# Nanobody substitutions around a methionine of a YhcH/YjgK/YiaL family protein

A methionine on a β-strand lies in the middle of this site on a YhcH/YjgK/YiaL family protein from Mucilaginibacter, with two loops nearby that each carry an acidic side chain.

Target: MKHLITYKNIMLVILLSLTTAGVSAQQQEITAKSAKTWVKDRVWANGLKLKLNSSTNNVEFAKQYAANKAAWDKAFEFLRERNLEQIEPGKYPLDGDNVYAMITEGPSKEPENALWESHQNYIDLQYVIKGKEKIGVAPIESLMITKPYDPEKDFANYSGDGKYFTATPDEFFLFFPSDGHRPNIKVDGYDKVKKLVIKIKEIK

Starting nanobody: QLQLVESGGGLVQAGGSLRLSCTASGSIFIAGWFRQGPGKEREFVAYINWSSGSTKYADSVKGRFTISRDNAKNTLYLQMNSLKSEDTAVYYCAVKDVGNLKKQVWGKGTRVTVSS

Predicted complex (target, then binder):
């Protein structure tokens, strides 16, 4: 008796869930196709000319930008407006711990010393200001965990393989929590690399 | 939940060989071997992508150890040759299940002791 009524109510809730799933699906209707179009249209860029690397998780970018537009706009303003070739290495708060930039200059790593990593609390915007480095990209789901997530340091490490890109001043990268990345790999002929990393707080 | 059963550990003289096995109860996406020596943190040893067969090795074992799989038996192997005293450790298999790629499942380990 109660189970039959429960199944009737579950069937009605399923139908109502399909209509509310229609609303939820509209929020989740950021599809691979709609996100790709949104990224290509560059409304988010507000005049930024740098190319976004093709490894970008377009769905995550569209979702995170919509959830935290003010933080993203500050990150892109820094990337667009600052004289990055002359900026000194250091940490530059853009909105406290919500958005901050780090500038470094130094040698890249030999491949055996470059580890796969991910972050959970922050999204990485990575940009080579001067020089070149190689960066590997892969979903963390396709990588074997070698060091589990450390919430104090906001990182985990992995082993595996992925797609490799040569990072140059022509483009920037975005790495979301689901993106494993293996940065700082030496490119022959580039003894010193000046690099920007912007940390943008991930919205859950 | 995917279950993992390791075997093949034991006592071996330096320069000798052992073969470790790990049998899984479910569908494997990627698999690997790790080890933990006395007083050390657990470290990566070898990795295999189940479908492609692509492998990676820690530098300390490259050329001496070979990871492989037998799809019919759903079994992961580690062939360990030219063993050294520093290879003494508990060896663990680890697997990501096709059904849940976010979770890495561990075996209970098998002990390898290399004596001189």
């Amino acid at each position: 008796m109660k189970h039959l009524i429960t199944y009737k109510n579950i069937m009605l809730v399923i139908l109502l869930s399909l209509t509310t799933a229609g609303v939820s699906a509209q929020q989740q209707e950021i599809t691979a196709k709609s996100a790709k179009t949104w990224v290509k249209d560059r409304v988010w860029a507000n005049g930024l000319k740098l190319k976004l690397n093709s490894s970008t998780n377009n769905v995550e970018f569209a979702k995170q930008y919509a959830a935290n537009k003010a933080a993203w706009d500050k990150a892109f303003e820094f990337l667009r407006e600052r004289n990055l070739e002359q900026i000194e290495p250091g940490k530059y708060p853009l909105d406290g711990d919500n958005v901050y930039a780090m500038i470094t200059e130094g040698p890249s790593k030999e491949p055996e010393n470059a580890l796969w990593e991910s972050h959970q609390n922050y999204i990485d915007l990575q940009y080579v200001i001067k020089g070149k480095e190689k960066i590997g990209v892969a979903p963390i789901e396709s990588l074997m965990i070698t060091k589990p997530y450390d919430p104090e340091k906001d990182f985990a490490n992995y082993s595996g393989d992925g797609k490799y890109f040569t990072a140059t001043p022509d483009e920037f990268f975005l790495f979301f929590p689901s993106d494993g990345h293996r940065p700082n790999i030496k490119v022959d002929g580039y003894d010193k690399v000046k690099k920007l990393v912007i940390k943008i707080k991930e919205i859950k | 939940q995917l279950q993992l059963v390791e075997s093949g550990g034991g006592l071996v003289q330096a320069g000798g060989s052992l073969r470790l096995s790990c049998t899984a109860s479910g569908s494997i996406f990627i698999a690997g071997w790790f080890r933990q020596g006395p007083g050390k943190e657990r470290e990566f040893v070898a990795y295999i992508n189940w479908s492609s067969g692509s492998t990676k090795y820690a530098d300390s074992v490259k050329g001496r150890f070979t990871i492989s799989r037998d799809n019919a038996k759903n079994t992961l192997y580690l062939q360990m040759n030219s063993l050294k005293s520093e290879d003494t450790a508990v060896y663990y298999c680890a697997v990501k299940d096709v059904g849940n790629l976010k979770k890495q499942v561990w075996g209970k380990g098998t002990r390898v002791t290399v004596s001189s």

All structures here are computed, and each effect reflects how a predicted interface is rated, with nothing measured. Numbering is sequential along each chain and follows no antibody scheme.

In the starting model, the binder's I30, F34, Y47 and Q104 surround that methionine, target M144. Binder K96 hydrogen-bonds to the target backbone at I140 and L143, and binder Q104 does so at I145. Binder L101 and K102 lie against target E141, while binder K56 pairs with target D161.

## A to L at position 31, Y to I at position 47

This mutant ranks far worse than the start. Binder A31 only grazes target M144, whereas Y47 rests on target M144 and G160. No reliable pose emerges afterward, so crowding by leucine and loss of the aromatic ring are both possible causes.

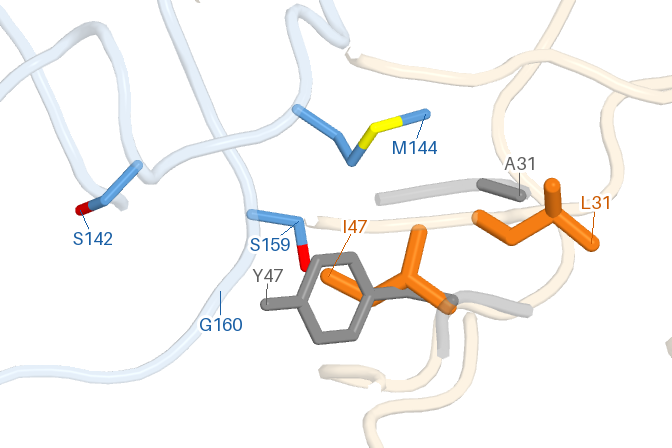
Y to I at position 47 and A to L at position 31, with old side chains gray, new ones orange, and target S142, M144, S159 and G160 blue. Throughout, dashed lines are the polar contacts of just the one model drawn; only those that persist from model to model count as bonds in the text.

## I to M at position 30, Y to K at position 47

The pair is predicted to be strongly deleterious. Binder I30 ordinarily covers target S142, L143 and M144, sharing the methionine with Y47. The mutant cannot be placed with confidence, perhaps because flexible chains, one of them charged, make a poorer cradle for it.

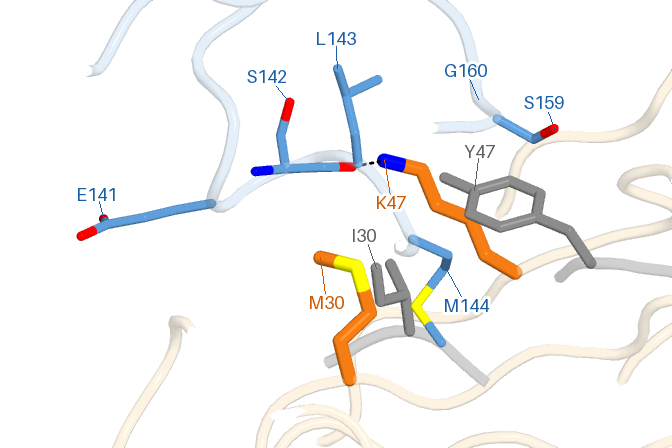
Y to K at position 47 and I to M at position 30, with target S142, L143, M144 and G160.

## A to V at positions 31 and 94

With these valines the design ranks far worse. Both binder alanines lie just within reach of target M144, and the mutant's pose is uncertain. At least one position may lack room for a β-branched side chain.

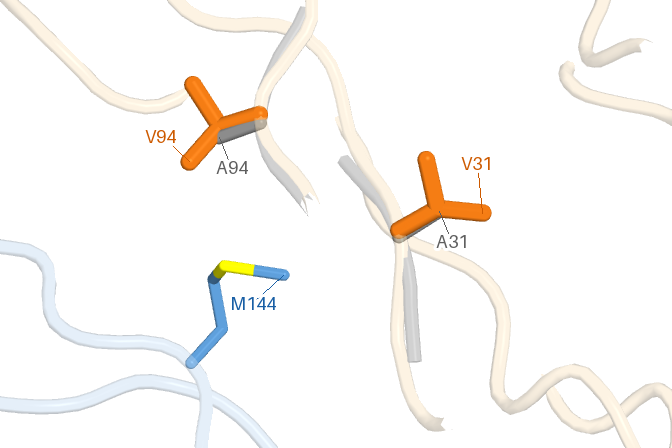
A to V at positions 31 and 94 near target M144, with the mutant laid onto the earlier pose.

## Y to G at position 47, Q to S at position 104

A large deleterious effect is predicted. In the incumbent, binder Q104 lies along target M144 and I145 and bonds to the strand's backbone. Serine is probably too short to do that, and glycine offers nothing in place of the Y47 ring, though no dependable pose confirms either idea.

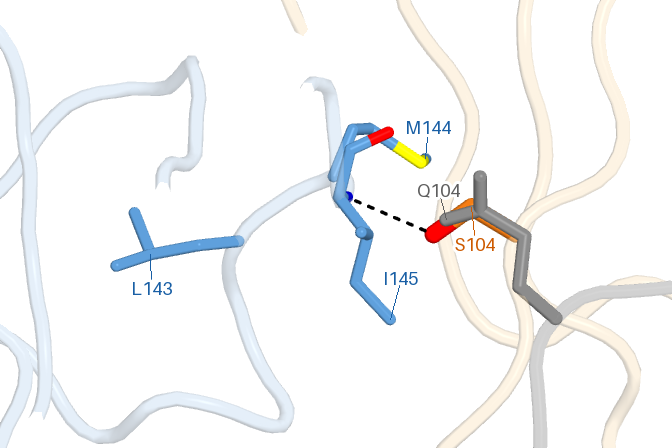
Q to S at position 104, beside target L143, M144 and I145.

## Y to V at position 47, Q to W at position 104

This combination also ranks far worse, leaving the start as the incumbent. It shrinks one neighbor of target M144 and enlarges another, and the placement becomes unreliable. Hydrophobic character alone seems insufficient around the methionine.

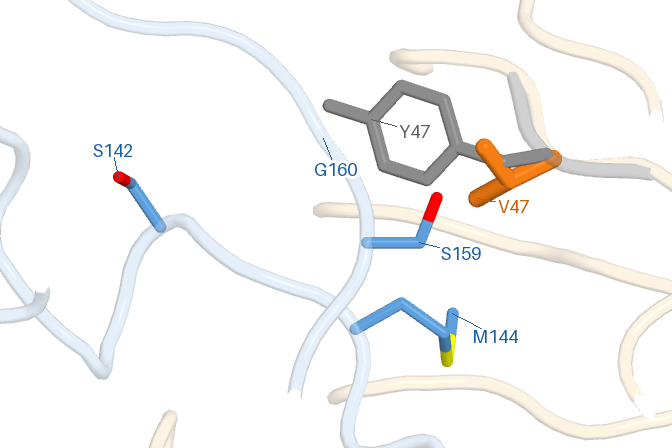
Y to V at position 47, overlaid on the earlier pose, with target S142, M144, S159 and G160.

## S to G at position 52, K to Y at position 56

The mutant ranks better and becomes the incumbent. Binder Y56 keeps the lysine's contact with target G160 but gives up the salt bridge to D161. Position 52, in CDR2, has no stable target contact before or after. Elsewhere, binder Y47 gains a hydrogen bond to the backbone of target S142, while binder F29 loosens from that serine.

A glycine such as G160 leaves backbone exposed for a ring to lie against, and binder G52 may ease its own loop's turn. Either could account for the gain.

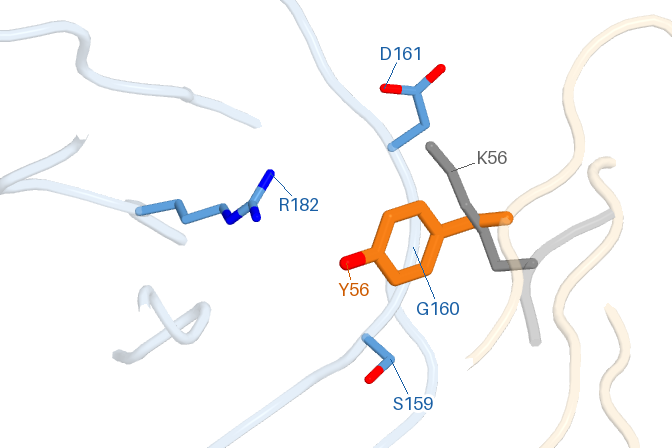
K to Y at position 56, with target S159, G160, D161 and R182.

## I to F at position 30, G to S at position 52

Together these are predicted to be highly deleterious. Binder F30 reaches target S142 and M144 but loses L143, and the restored S52 makes no lasting contact. The incumbent's hydrogen bond from binder S54 to target D161 also disappears. New contacts, including a salt bridge from binder E41 to target K147, do not compensate, which suggests that a shifted fit can add interactions and still be poorer.

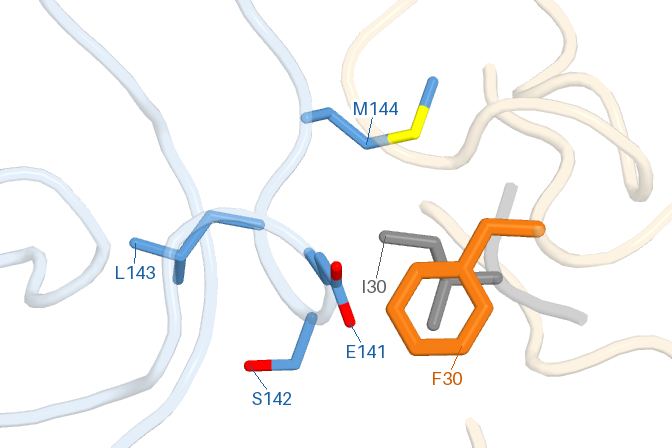
I to F at position 30, against target E141, S142, L143 and M144.

## V to K at position 98, L to R at position 101

These CDR3 substitutions are predicted to be beneficial, and both are kept. Binder R101 lies against target E141 as the leucine did, and position 98 remains without a steady partner. Added positive charge plausibly suits the glutamate, although no new salt bridge appears.

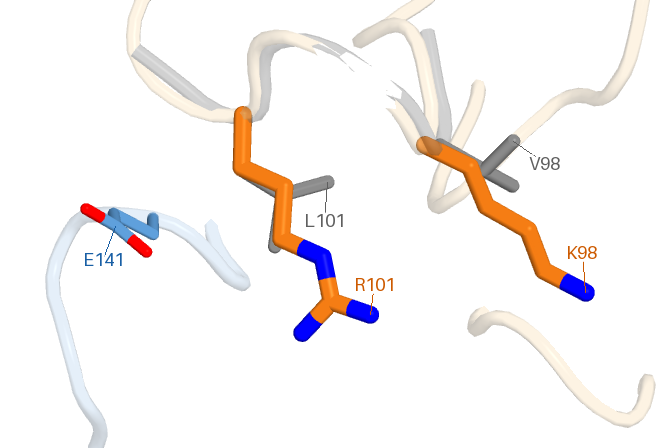
L to R at position 101 and V to K at position 98, with target E141.

## I to Q at position 30, Y to L at position 56

Against the new incumbent, this mutant ranks far worse. Binder Q30 keeps target M144 and hydrogen-bonds to the backbone of S142, but no longer covers L143. Binder L56 leaves target G160 and merely brushes target E112 and S159. Binder Y47 also loses its backbone bond, and R101 its contact with target E141. The new polar bond apparently cannot repay these losses.

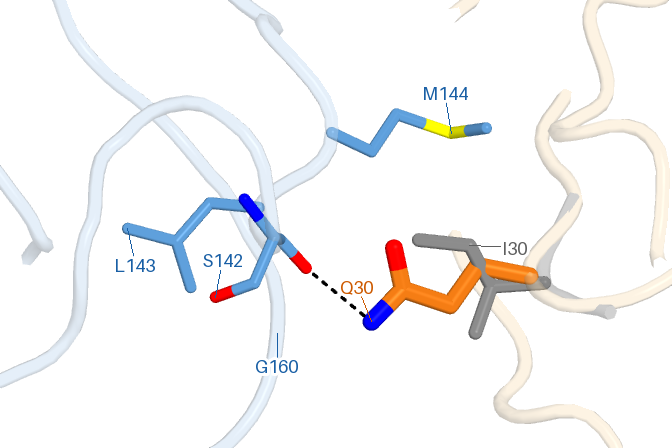
I to Q at position 30, with the old binder laid onto the new pose, near target S142, L143, M144 and G160.

## F to L at position 29, Y to N at position 47

The prediction is strongly deleterious. Binder position 29 is marginal to the interface with either residue. Binder N47 still meets target M144 but reaches neither G160 nor the S142 backbone, and binder I30 slips off S142. This points toward the tyrosine's span as important, without excluding a cost at position 29.

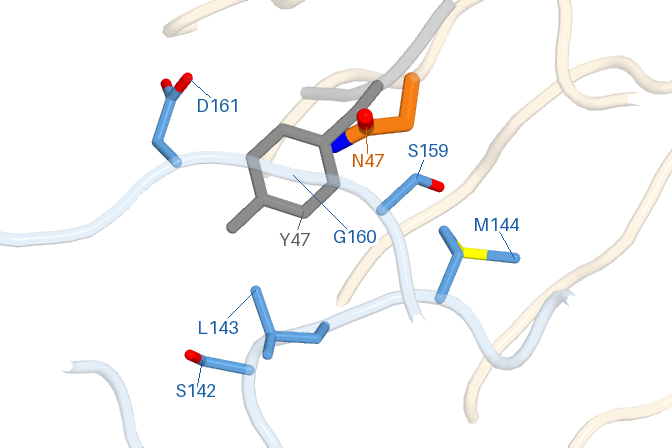
Y to N at position 47, with target residues including S142, M144 and G160.

## Y to L at position 56, Q to L at position 104

The double leucine mutant ranks far worse. Its pose is unresolved, but a leucine side chain cannot reproduce the bond from binder Q104 to the backbone of target I145, nor offer target G160 the flat face of a tyrosine.

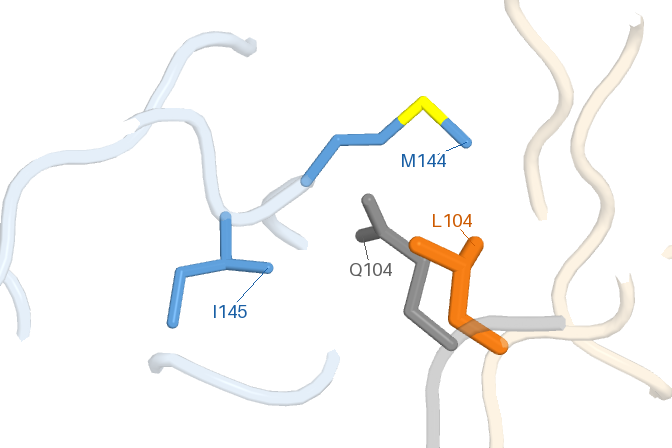
Q to L at position 104, beside target M144 and I145.

## G to E at position 32, Y to W at position 56

These substitutions are predicted to be very deleterious. Binder G32 sits at the fringe of target M144, where a glutamate would bring bulk and charge toward a nonpolar side chain. Tryptophan might also fit poorly over target G160. Without a trustworthy pose, both remain conjecture.

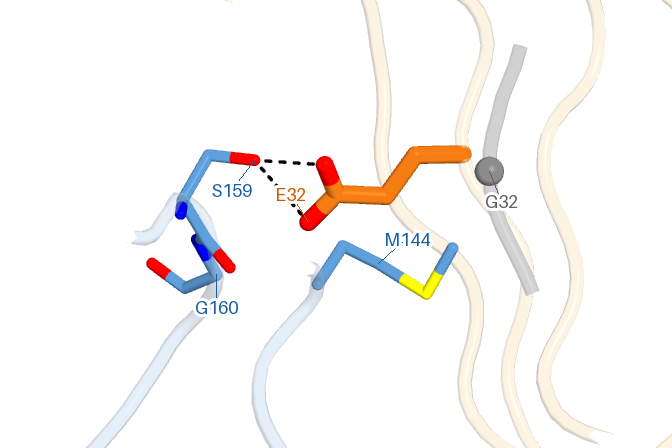
G to E at position 32, with target M144, S159 and G160.

## F to Y at position 29, K to G at position 102

This pair ranks far worse than the incumbent. Binder Y29 only skims target S142. With G102, close contact with target E141 fades at both binder positions 101 and 102, and binder K96 comes off target I145. The lysine at 102 may help hold CDR3 against the target.

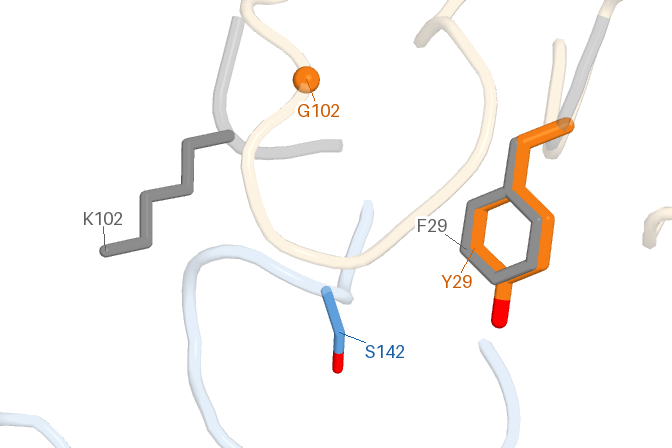
F to Y at position 29 and K to G at position 102, with target S142 and the old binder laid onto the new pose.

## I to Y at position 30, Q to F at position 104

Introducing these rings is predicted to be severely deleterious. Both replace binder side chains touching target M144, and no convincing complex results. Tyrosine may be too bulky for the isoleucine's place, and phenylalanine lacks the amide that bonds to the target strand.

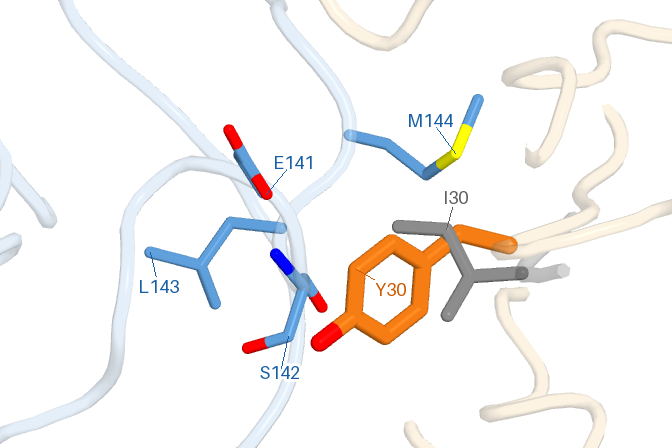
I to Y at position 30, overlaid on the earlier pose, with target E141, S142, L143 and M144.

## D to S at position 97, K to L at position 103

The mutant ranks better, and both substitutions carry forward. Neither binder position engages the target steadily, before or after, so the contacts do not explain the gain. An effect on the shape of CDR3 is possible.

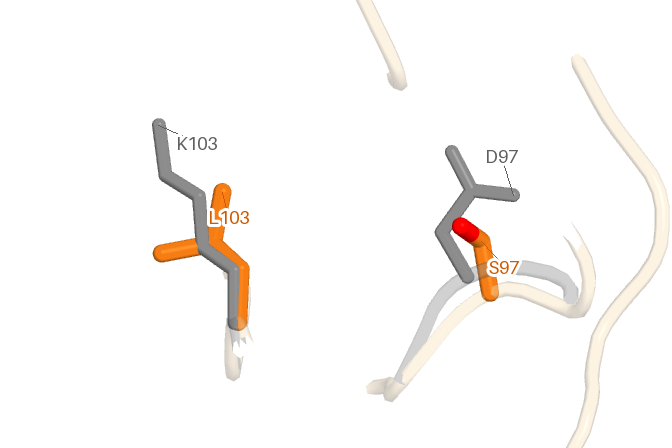
D to S at position 97 and K to L at position 103, with no target residue near enough to draw.

## A to D at position 31, S to Y at position 54

This mutant ranks far worse, and the incumbent stands. Aspartate would put a charge near target M144, while tyrosine replaces the small binder serine that hydrogen-bonds to target D161. The pose is too uncertain to show what either does.

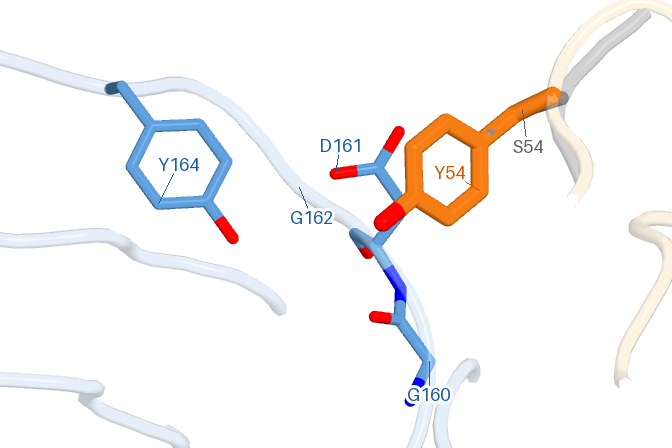
S to Y at position 54, overlaid on the earlier pose, with target G160, D161, G162 and Y164.

## The resulting design

The best design of the series: QLQLVESGGGLVQAGGSLRLSCTASGSIFIAGWFRQGPGKEREFVAYINWSGGSTYYADSVKGRFTISRDNAKNTLYLQMNSLKSEDTAVYYCAVKSKGNRKLQVWGKGTRVTVSS

It carries G52, Y56, S97, K98, R101 and L103, ranks far better than the start, and has a confidently predicted interface. Binder F29 again rests on target S142, and binder D59 sits near target E112, a possible source of repulsion.

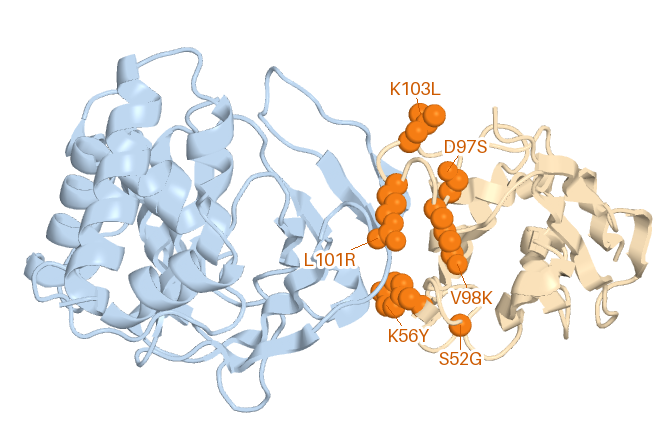
The whole final complex, with the target pale blue, the binder pale orange and side chains that differ from the start as orange spheres.

## What this target wants

The predictions favor a closely fitted cradle for target M144: a branched aliphatic residue at binder position 30, and a tyrosine at 47 that also reaches target G160 and the S142 backbone. Binder Q104 and K96 supply hydrogen bonds to the target backbone, while F34 and F44 add aromatic packing, though only Q104 among these is varied.

Toward the edges, the favored binder has basic residues at 101 and 102 beside target E141, a tyrosine at 56 over target G160 together with glycine at 52, and a serine at 54 for target D161.

Because substitutions come in pairs, single-position preferences are inferences. With that caution, the predictions argue against enlarging or charging binder A31 and G32, enlarging A94, replacing I30, Y47 or Q104, and stripping the side chain from K102.